# An antibody against a bacterial anti-sigma factor antagonist

How do you cover an oily patch of protein that has charged residues around its rim? That is the problem posed by our target, a bacterial anti-sigma factor antagonist, whose helices present leucine, isoleucine, valine and alanine alongside several arginines. All the structures and binding effects we will discuss come from computation, not from measurement.

Here is the target: MPVTCKEEARRLTALVDGELDHHGAKAVMEELDRRIDQAQPRQLTLDLSGLSFTDSSGIAVLLRAQRRMAQVQGAMTVVNTPPQAGRVFQAAGLERLIRFE

And here is our starting antibody Fv: VH: QVQLVQSGAEVKKPGASVKVSCKASGYDFDDYFMHWVRQAPGQGLEWMGYILPEFDFIKYAQNFQDRVTMTRDTSISTAYMELSRLRSDDTAVYYCAREVGGKGYLLLYYWGQGTTVTVSS VL: DIVMSQSPSSLSASVGDRVTITCKSSQSLTLSPEGYNYLAWYQQKPGKSPKLLIYWASSLQSGVPDRFSGSGSGTDFTLTISSLQPEDFATYYCQQSYDLPTFGQGTKLEIK

Backbone model:
């Protein structure tokens, strides 16, 4: 429920919905791990348009998802980051490590 | 119950290094940022940096960047802060602190008891 | 770095008094349009670790008495204790969480 995945060819799009706090982050990562293992995608698009709030747990999810994509020799892009989440990620300097569009 | 237990007091000479440990219990150590904050005698709080234990994801405060190293050992749920080339004005109580969790980026709720480091010739 | 300035640096008050402490930042801590205010208040008693009281300028941390309140936005923030109790004599720090943390210099609240 906190994440909805759509697979098309070697592309996986994950729409994160609601809050990406400590509780929500665990659920999102479990689903992402499962879907990445199954699909072995060349591209993960993490769509944050439905995200209402995030914190340190959102930073951890993005780092973990990127690590998982590197392990399967794919790439990750984060799209539609809302302002609140954008501030959290910018303060942490995540743009140095993760592609945002 | 979340607990952060720090190593004991240290007395050091200028030019030496100190390594303070912070043993965490009562939660999943890997999942939360661990921060280090110091407080010189009679002074305010000064943030030194944080580490996310699952990753080598670390940020240091600018004025400590050249002298501080933060590490962890996940097998014993312990974070470490090492400060090198000590000066007398590094005399302080050093705290580890964990974020609230949930909606609490950079909000420090759980604190260790503090470790007094005295730097004197 | 975002500089945080508190005033007063110390004050004396009696039990039952209403106390106000001010915190000013060198840049806005408000994220528009949602209006989040990235300002926290901590209490510290001698020999003890700091205790988080208020986050996001006005949200009371669980377990903190409701005589504590926070207000403000932009660069100007206030901690208010509506009726001072004996256990409230301590040093208070503001902290910004808009960027990597910085703290105010502290306000020491002493018994009169």
């Amino acid at each position: 429920m906190p994440v909805t995945c759509k697979e098309e060819a070697r592309r996986l799009t994950a729409l994160v919905d609601g809050e990406l706090d400590h509780h929500g982050a665990k659920a999102v990562m479990e689903e992402l791990d499962r879907r990445i293992d199954q699909a072995q995608p060349r591209q993960l698009t993490l769509d944050l348009s439905g995200l209402s709030f995030t914190d340190s747990s959102g930073i951890a999810v993005l780092l973990r998802a990127q690590r998982r994509m590197a392990q399967v020799q794919g790439a990750m892009t984060v799209v539609n980051t809302p302002p609140q989440a954008g501030r959290v990620f910018q303060a942490a300097g995540l743009e140095r490590l993760i592609r945002f569009e | 119950q979340v607990q952060l237990v720090q190593s004991g007091a240290e007395v050091k000479k200028p030019g030496a290094s100190v390594k303070v440990s912070c043993k965490a219990s009562g939660y999943d150590f890997d999942d939360y940022f661990m921060h280090w904050v110091r407080q010189a005698p009679g002074q305010g709080l000064e943030w030194m940096g944080y580490i996310l234990p699952e990753f080598d994801f670390i940020k240091y405060a600018q004025n400590f960047q050249d002298r501080v190293t933060m590490t962890r050992d996940t097998s014993i749920s312990t974070a470490y802060m090492e400060l090198s080339r000590l000066r007398s004005d590094d005399t302080a109580v050093y705290y580890c602190a964990r974020e609230v969790g949930g909606k609490g980026y950079l909000l420090l709720y759980y604190w260790g008891q503090g470790t007094t480091v005295t730097v004197s010739s | 770095d975002i500089v945080m300035s508190q005033s007063p640096s110390s004050l004396s008050a009696s039990v039952g008094d209403r106390v106000t402490i001010t915190c000013k930042s060198s840049q806005s801590l408000t994220l528009s349009p949602e209006g989040y205010n990235y300002l926290a208040w901590y209490q510290q008693k001698p020999g003890k670790s700091p205790k988080l009281l208020i986050y996001w300028a006005s949200s009371l941390q669980s377990g903190v008495p409701d005589r504590f309140s926070g207000s403000g936005s932009g660069t100007d923030f206030t901690l208010t204790i509506s009726s001072l109790q004996p256990e409230d004599f301590a040093t208070y720090y503001c902290q910004q969480s808009y960027d990597l943390p910085t703290f105010g210099q502290g306000t020491k609240l002493e018994i009169k």

HC and LC mark the antibody's heavy and light chains, and numbering runs sequentially along each chain. Each step makes one or more replacements in the best design so far, which we call the baseline.

## CDR-H2 and the target's helices

We begin with HC Glu54Arg, and the variant is predicted to bind far worse. The original glutamate forms salt bridges with target Arg64 and Arg67. With arginine, no reliable bound arrangement emerges, probably because a positive side chain now faces positive neighbours. We keep the glutamate.

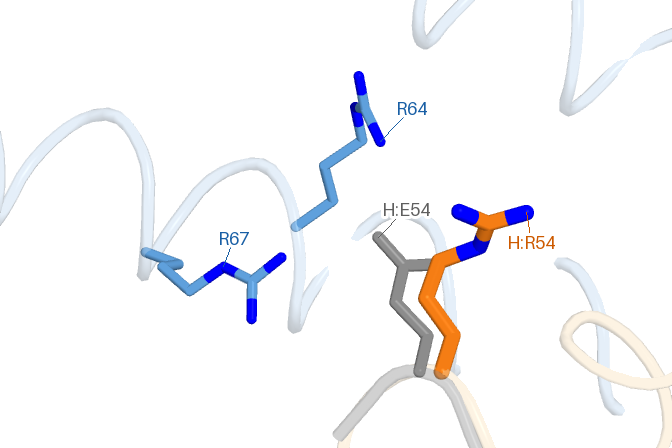
HC Glu54Arg beside target Arg64 and Arg67, with the old side chain gray, the new one orange and target residues blue. The close-ups each come from a single predicted structure, whose polar contacts are dashed; a bond that most other predictions lack is treated as absent in the text.

Along the same loop, HC Phe57Gly is also predicted to bind far worse. The phenylalanine rests against target Leu63, Ala92, Leu94 and Leu97. Glycine has no side chain to cover that hydrophobic patch, which may be why the antibody can no longer be placed with confidence. The ring stays.

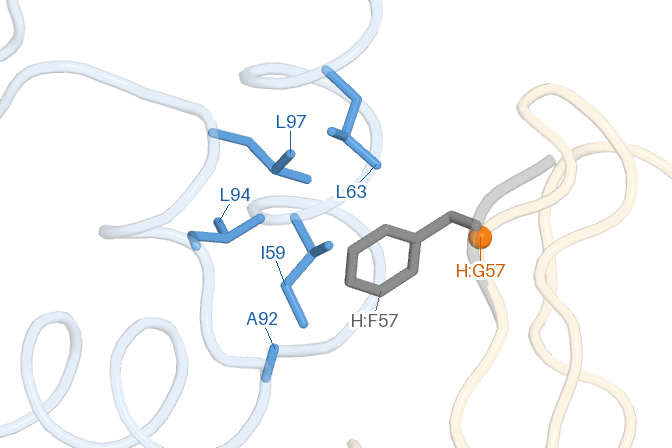
HC Phe57Gly, laid onto the baseline pose, with target Ile59, Leu63, Ala92, Leu94 and Leu97.

## CDR-H3 and the light chain loops

Moving to CDR-H3, we try HC Tyr105Lys, and predicted binding is much worse. The tyrosine lies across target Asp55, Ser56, Ile59 and Val88, whereas the lysine variant finds no convincing fit. A flexible, charged chain seems a poor substitute for a broad ring here, even with an aspartate nearby.

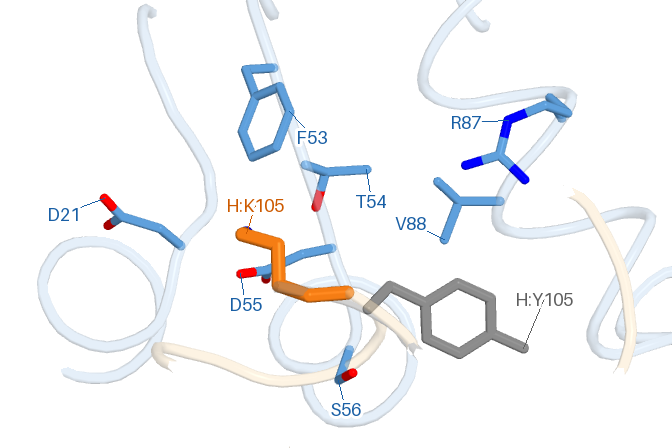
HC Tyr105Lys, superimposed on the baseline pose, near target Asp55, Ser56, Arg87 and Val88.

With HC Lys103Asn/Tyr105Thr, the antibody is again expected to bind far worse. This gives up both the ring and a lysine that pairs with target Glu19 and touches Phe53. The resulting complex is too uncertain to read, and we cannot divide the blame. Our baseline is still the starting design.

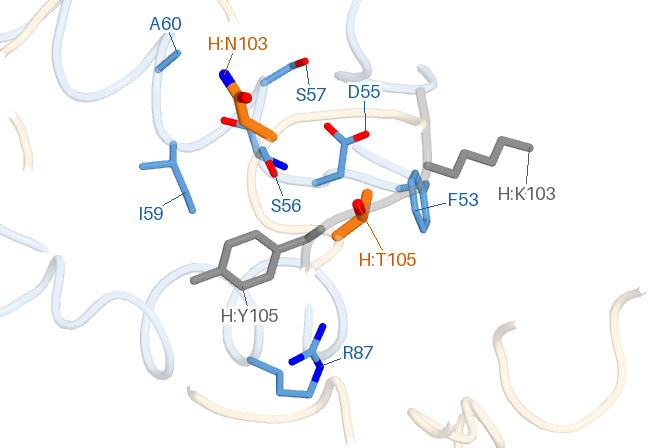
HC Lys103Asn/Tyr105Thr, laid onto the baseline pose, near target Phe53, Asp55, Ser56 and Ile59.

Next comes HC Leu106Gln/LC Tyr98Glu, spanning CDR-H3 and CDR-L3, which is predicted to bind worse. Neither residue at HC 106 makes a lasting contact. LC Glu98 still lies against target Arg87, with a salt bridge in place of the earlier backbone hydrogen bond. Meanwhile, HC Tyr105 loses target Ile59, and LC Glu34 loses target Pro83. A new charge pair does not guarantee a net gain, and we drop both replacements.

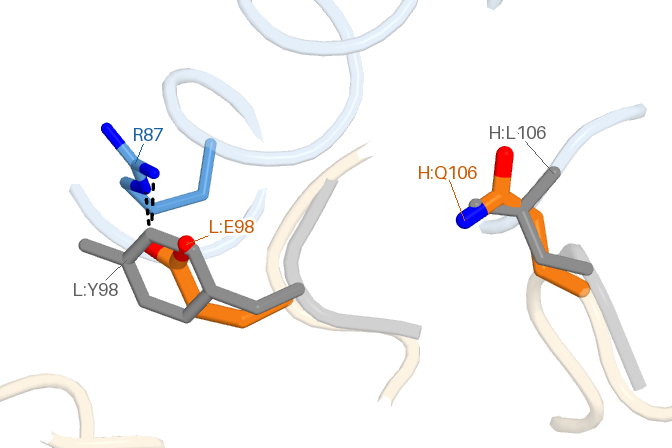
HC Leu106Gln/LC Tyr98Glu with target Arg87.

In CDR-L1, LC Leu31Thr/Glu34Leu leaves predicted binding about the same. LC Leu31 reaches target Pro83, Gln84 and Arg87, but the smaller threonine retains only Arg87, and LC 34 lets go of target Pro83. Gains elsewhere may compensate, including LC Tyr36 against target Phe53. The baseline stands.

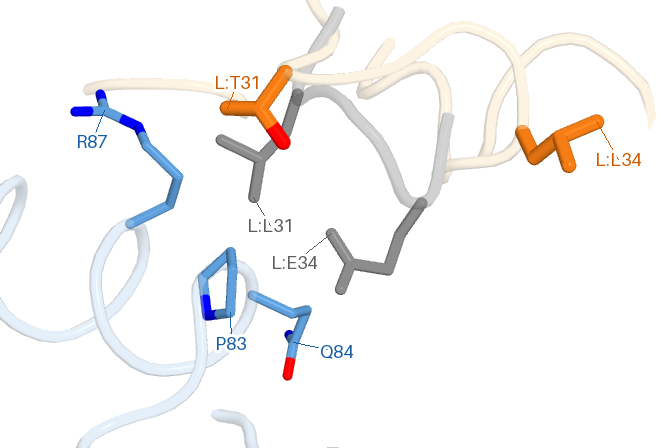
LC Leu31Thr/Glu34Leu with target Pro83, Gln84 and Arg87.

## CDR-H1 and the CDR3 loops

Now take HC Tyr32Phe in CDR-H1: it is predicted to bind better. Removing the hydroxyl costs a hydrogen bond to target His22, yet the ring stays against that histidine. HC Tyr105 also gains target Ala91 and Ala92 while leaving Asp55, and a few other contacts lapse. Perhaps the hydrogen bond is worth little in competition with water, and the more hydrophobic seating helps. This becomes our baseline.

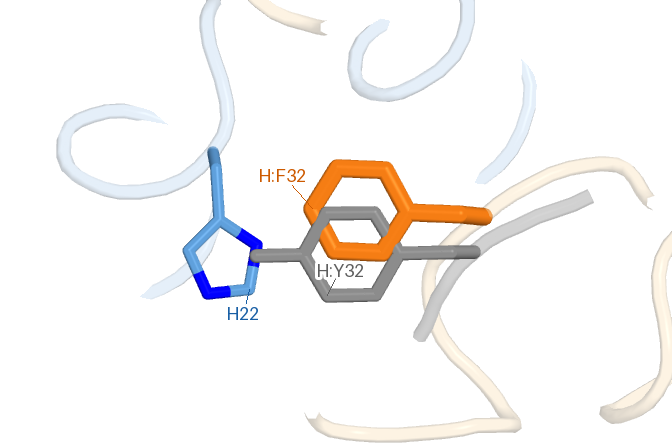
HC Tyr32Phe beside target His22.

From there, HC Tyr105Gly/LC Tyr98Leu is predicted to bind far worse. In the baseline, HC Tyr105 covers target Ser56, Ile59, Val88, Ala91 and Ala92, while LC Tyr98 holds target Arg87. Without these rings we get no dependable complex, so both stay. Every variant lacking HC Tyr105 has fared badly, suggesting that its ring matters, although only the lysine step isolates it.

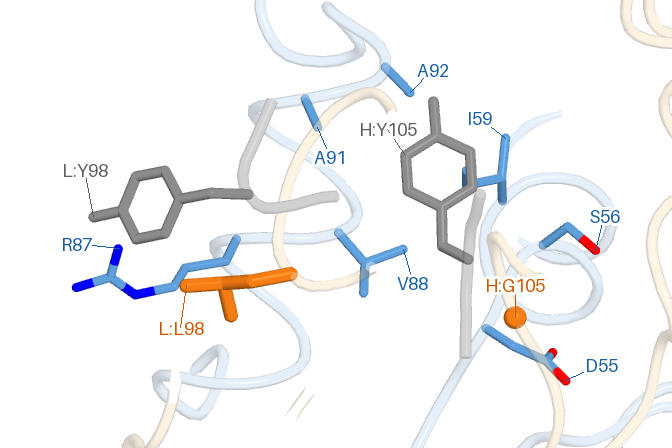
HC Tyr105Gly/LC Tyr98Leu among target Ser56, Ile59, Arg87, Val88, Ala91 and Ala92.

Back in CDR-H1, the prediction for HC Asp31Ser is worse binding. The aspartate touches target His22 and forms a salt bridge with Arg64, while serine holds nothing consistently. The negative charge probably helps at this basic edge, and we retain it.

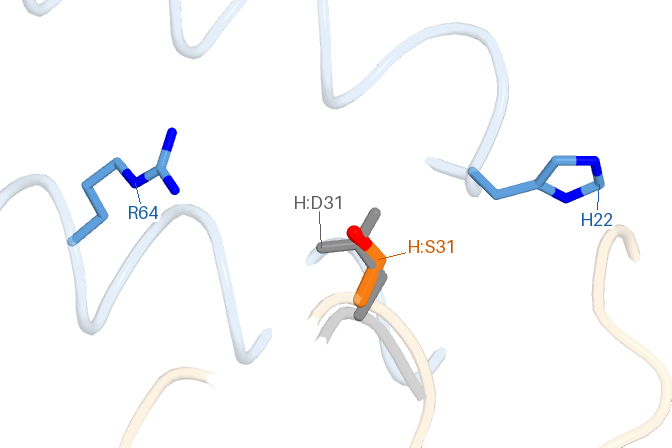
HC Asp31Ser with target His22 and Arg64.

HC Val100Glu, in CDR-H3, is expected to bind about as well as the baseline. Neither side chain steadily engages the target, so the added charge has no evident partner. A backbone hydrogen bond from HC Gly102 to target Asp55 disappears at little apparent cost. We stay with valine.

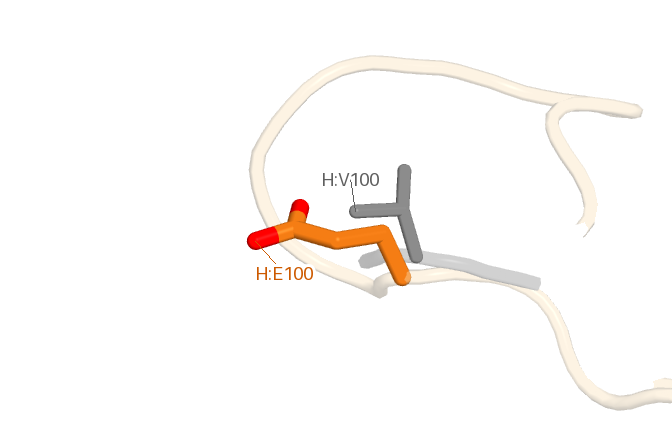
HC Val100Glu, with no target residue close enough to be drawn.

## CDR-L1 and the surface around target Pro83

We turn to LC Leu31Ile/Tyr38Phe, a pair predicted to bind better. In this baseline LC Leu31 touches only target Pro83, whereas isoleucine, branching closer to the backbone, also reaches Gln84 and Arg87. At LC 38, either ring leans on target Arg87. Nearby, LC Glu34 gains a hydrogen bond to the backbone of target Gln84. The loop may fit more snugly, but neither replacement can claim the credit alone. We carry both forward.

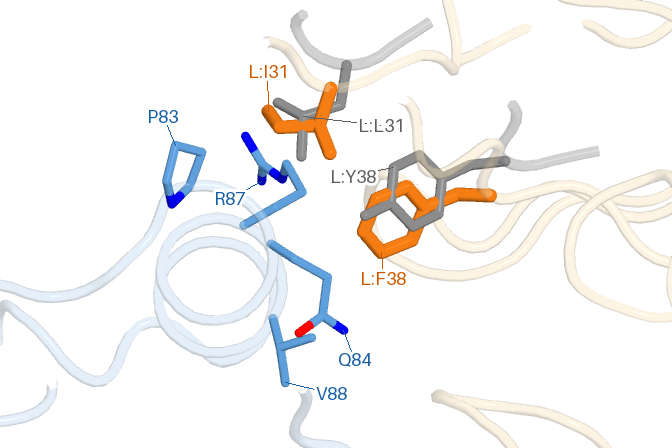
LC Leu31Ile/Tyr38Phe with target Pro83, Gln84, Arg87 and Val88.

At the same position, LC Ile31Lys makes predicted binding far worse. Lysine keeps none of the isoleucine's contacts, and LC Pro33 and Glu34 also come away from target Pro83. Since threonine was tolerated in an earlier pair, the likely trouble is positive charge near target Arg87, more than polarity itself. Isoleucine remains.

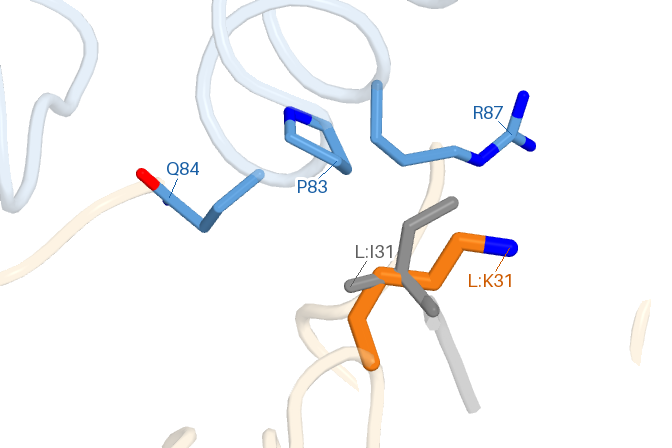
LC Ile31Lys with target Pro83, Gln84 and Arg87.

## Around target Arg64 and the Phe53 loop

HC Phe55Tyr/Gly102Lys, in CDR-H2 and CDR-H3, brings no clear change in predicted binding. Tyrosine covers target Leu63, Arg64 and Arg67 just as phenylalanine does. Lysine merely grazes target Asp21 and Asp55, without the glycine's backbone hydrogen bond. HC Asp31 and Glu54 also lose their salt bridges to target Arg64, and the contacts do not explain why this costs so little. We adopt neither replacement.

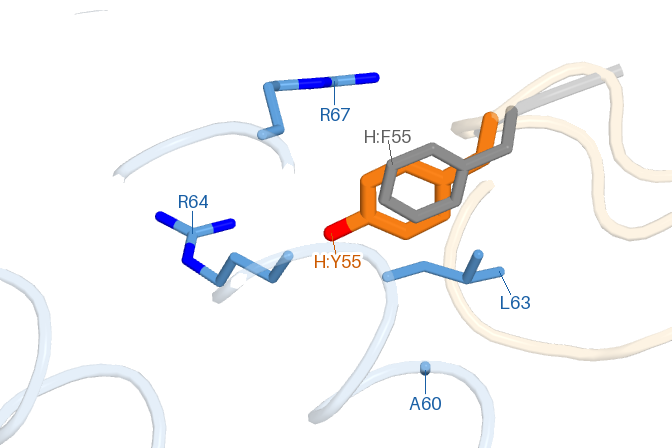
HC Phe55Tyr with target Ala60, Leu63, Arg64 and Arg67.

For LC Tyr36Phe in CDR-L1, predicted binding is essentially unchanged. The ring still meets target Gln84, but loses Phe53 and the hydrogen bond to the backbone of Ser52. Those interactions appear to add little, and the baseline keeps its tyrosine.

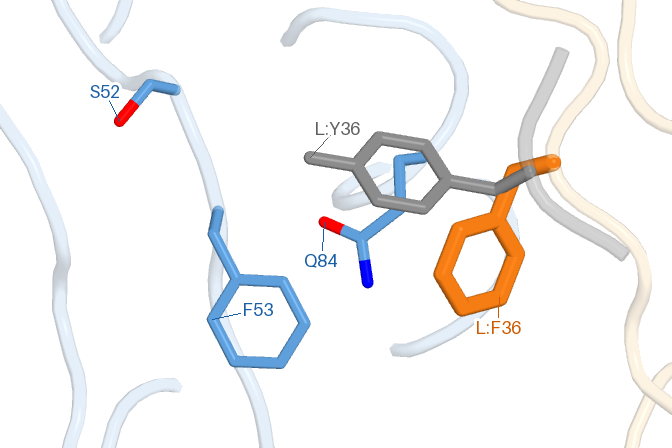
LC Tyr36Phe with target Ser52, Phe53 and Gln84.

In CDR-H3, HC Leu106Gly is predicted to bind better. Both residues only brush target Ser56. Elsewhere, HC Asp31 gains a hydrogen bond to target His22, while LC Ile31 and Glu34 lose their packing against target Gln84. These contacts offer no clear explanation, though glycine might let the loop settle more comfortably. We accept the replacement.

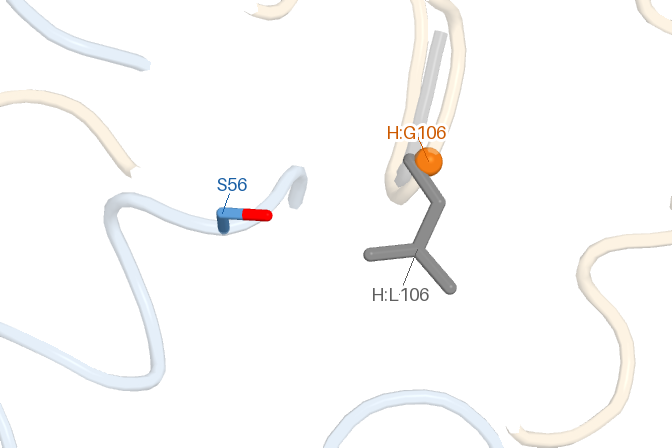
HC Leu106Gly beside target Ser56.

## The whole interface

The best design combines HC Tyr32Phe/Leu106Gly with LC Leu31Ile/Tyr38Phe. It is predicted to bind far better than the start, with a confidently modelled interface.

Here is its sequence: VH: QVQLVQSGAEVKKPGASVKVSCKASGYDFDDFFMHWVRQAPGQGLEWMGYILPEFDFIKYAQNFQDRVTMTRDTSISTAYMELSRLRSDDTAVYYCAREVGGKGYGLLYYWGQGTTVTVSS VL: DIVMSQSPSSLSASVGDRVTITCKSSQSLTISPEGYNFLAWYQQKPGKSPKLLIYWASSLQSGVPDRFSGSGSGTDFTLTISSLQPEDFATYYCQQSYDLPTFGQGTKLEIK

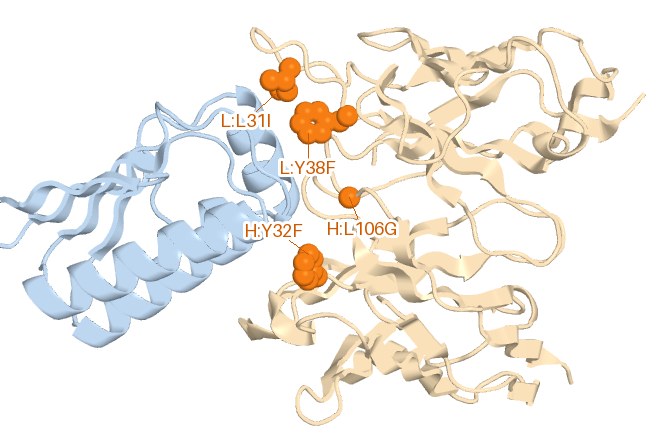
The final complex, with the target pale blue, the antibody pale orange and side chains that differ from the start as orange spheres.

So what does this target want? The predictions favor aromatic cover for its hydrophobic surface: HC Phe57 over target Leu63, Ala92, Leu94 and Leu97, and HC Tyr105 over target Ile59, Val88 and Ala91.

Along the basic rim, they favor acids. HC Glu54 faces target Arg64 and Arg67, while HC Asp31 pairs with target Arg64 at the start and Lys26 in the final model.

They also favor a plain phenylalanine at HC 32 against target His22, and the combination of LC Ile31 and Phe38 around target Pro83 and Arg87. At HC 106, which scarcely meets the target, they prefer glycine to leucine.

What they disfavor is stripping away the rings at HC 57 and HC 105, removing the acid at HC 31, or placing positive charge at HC 54 or LC 31, beside the target's arginines.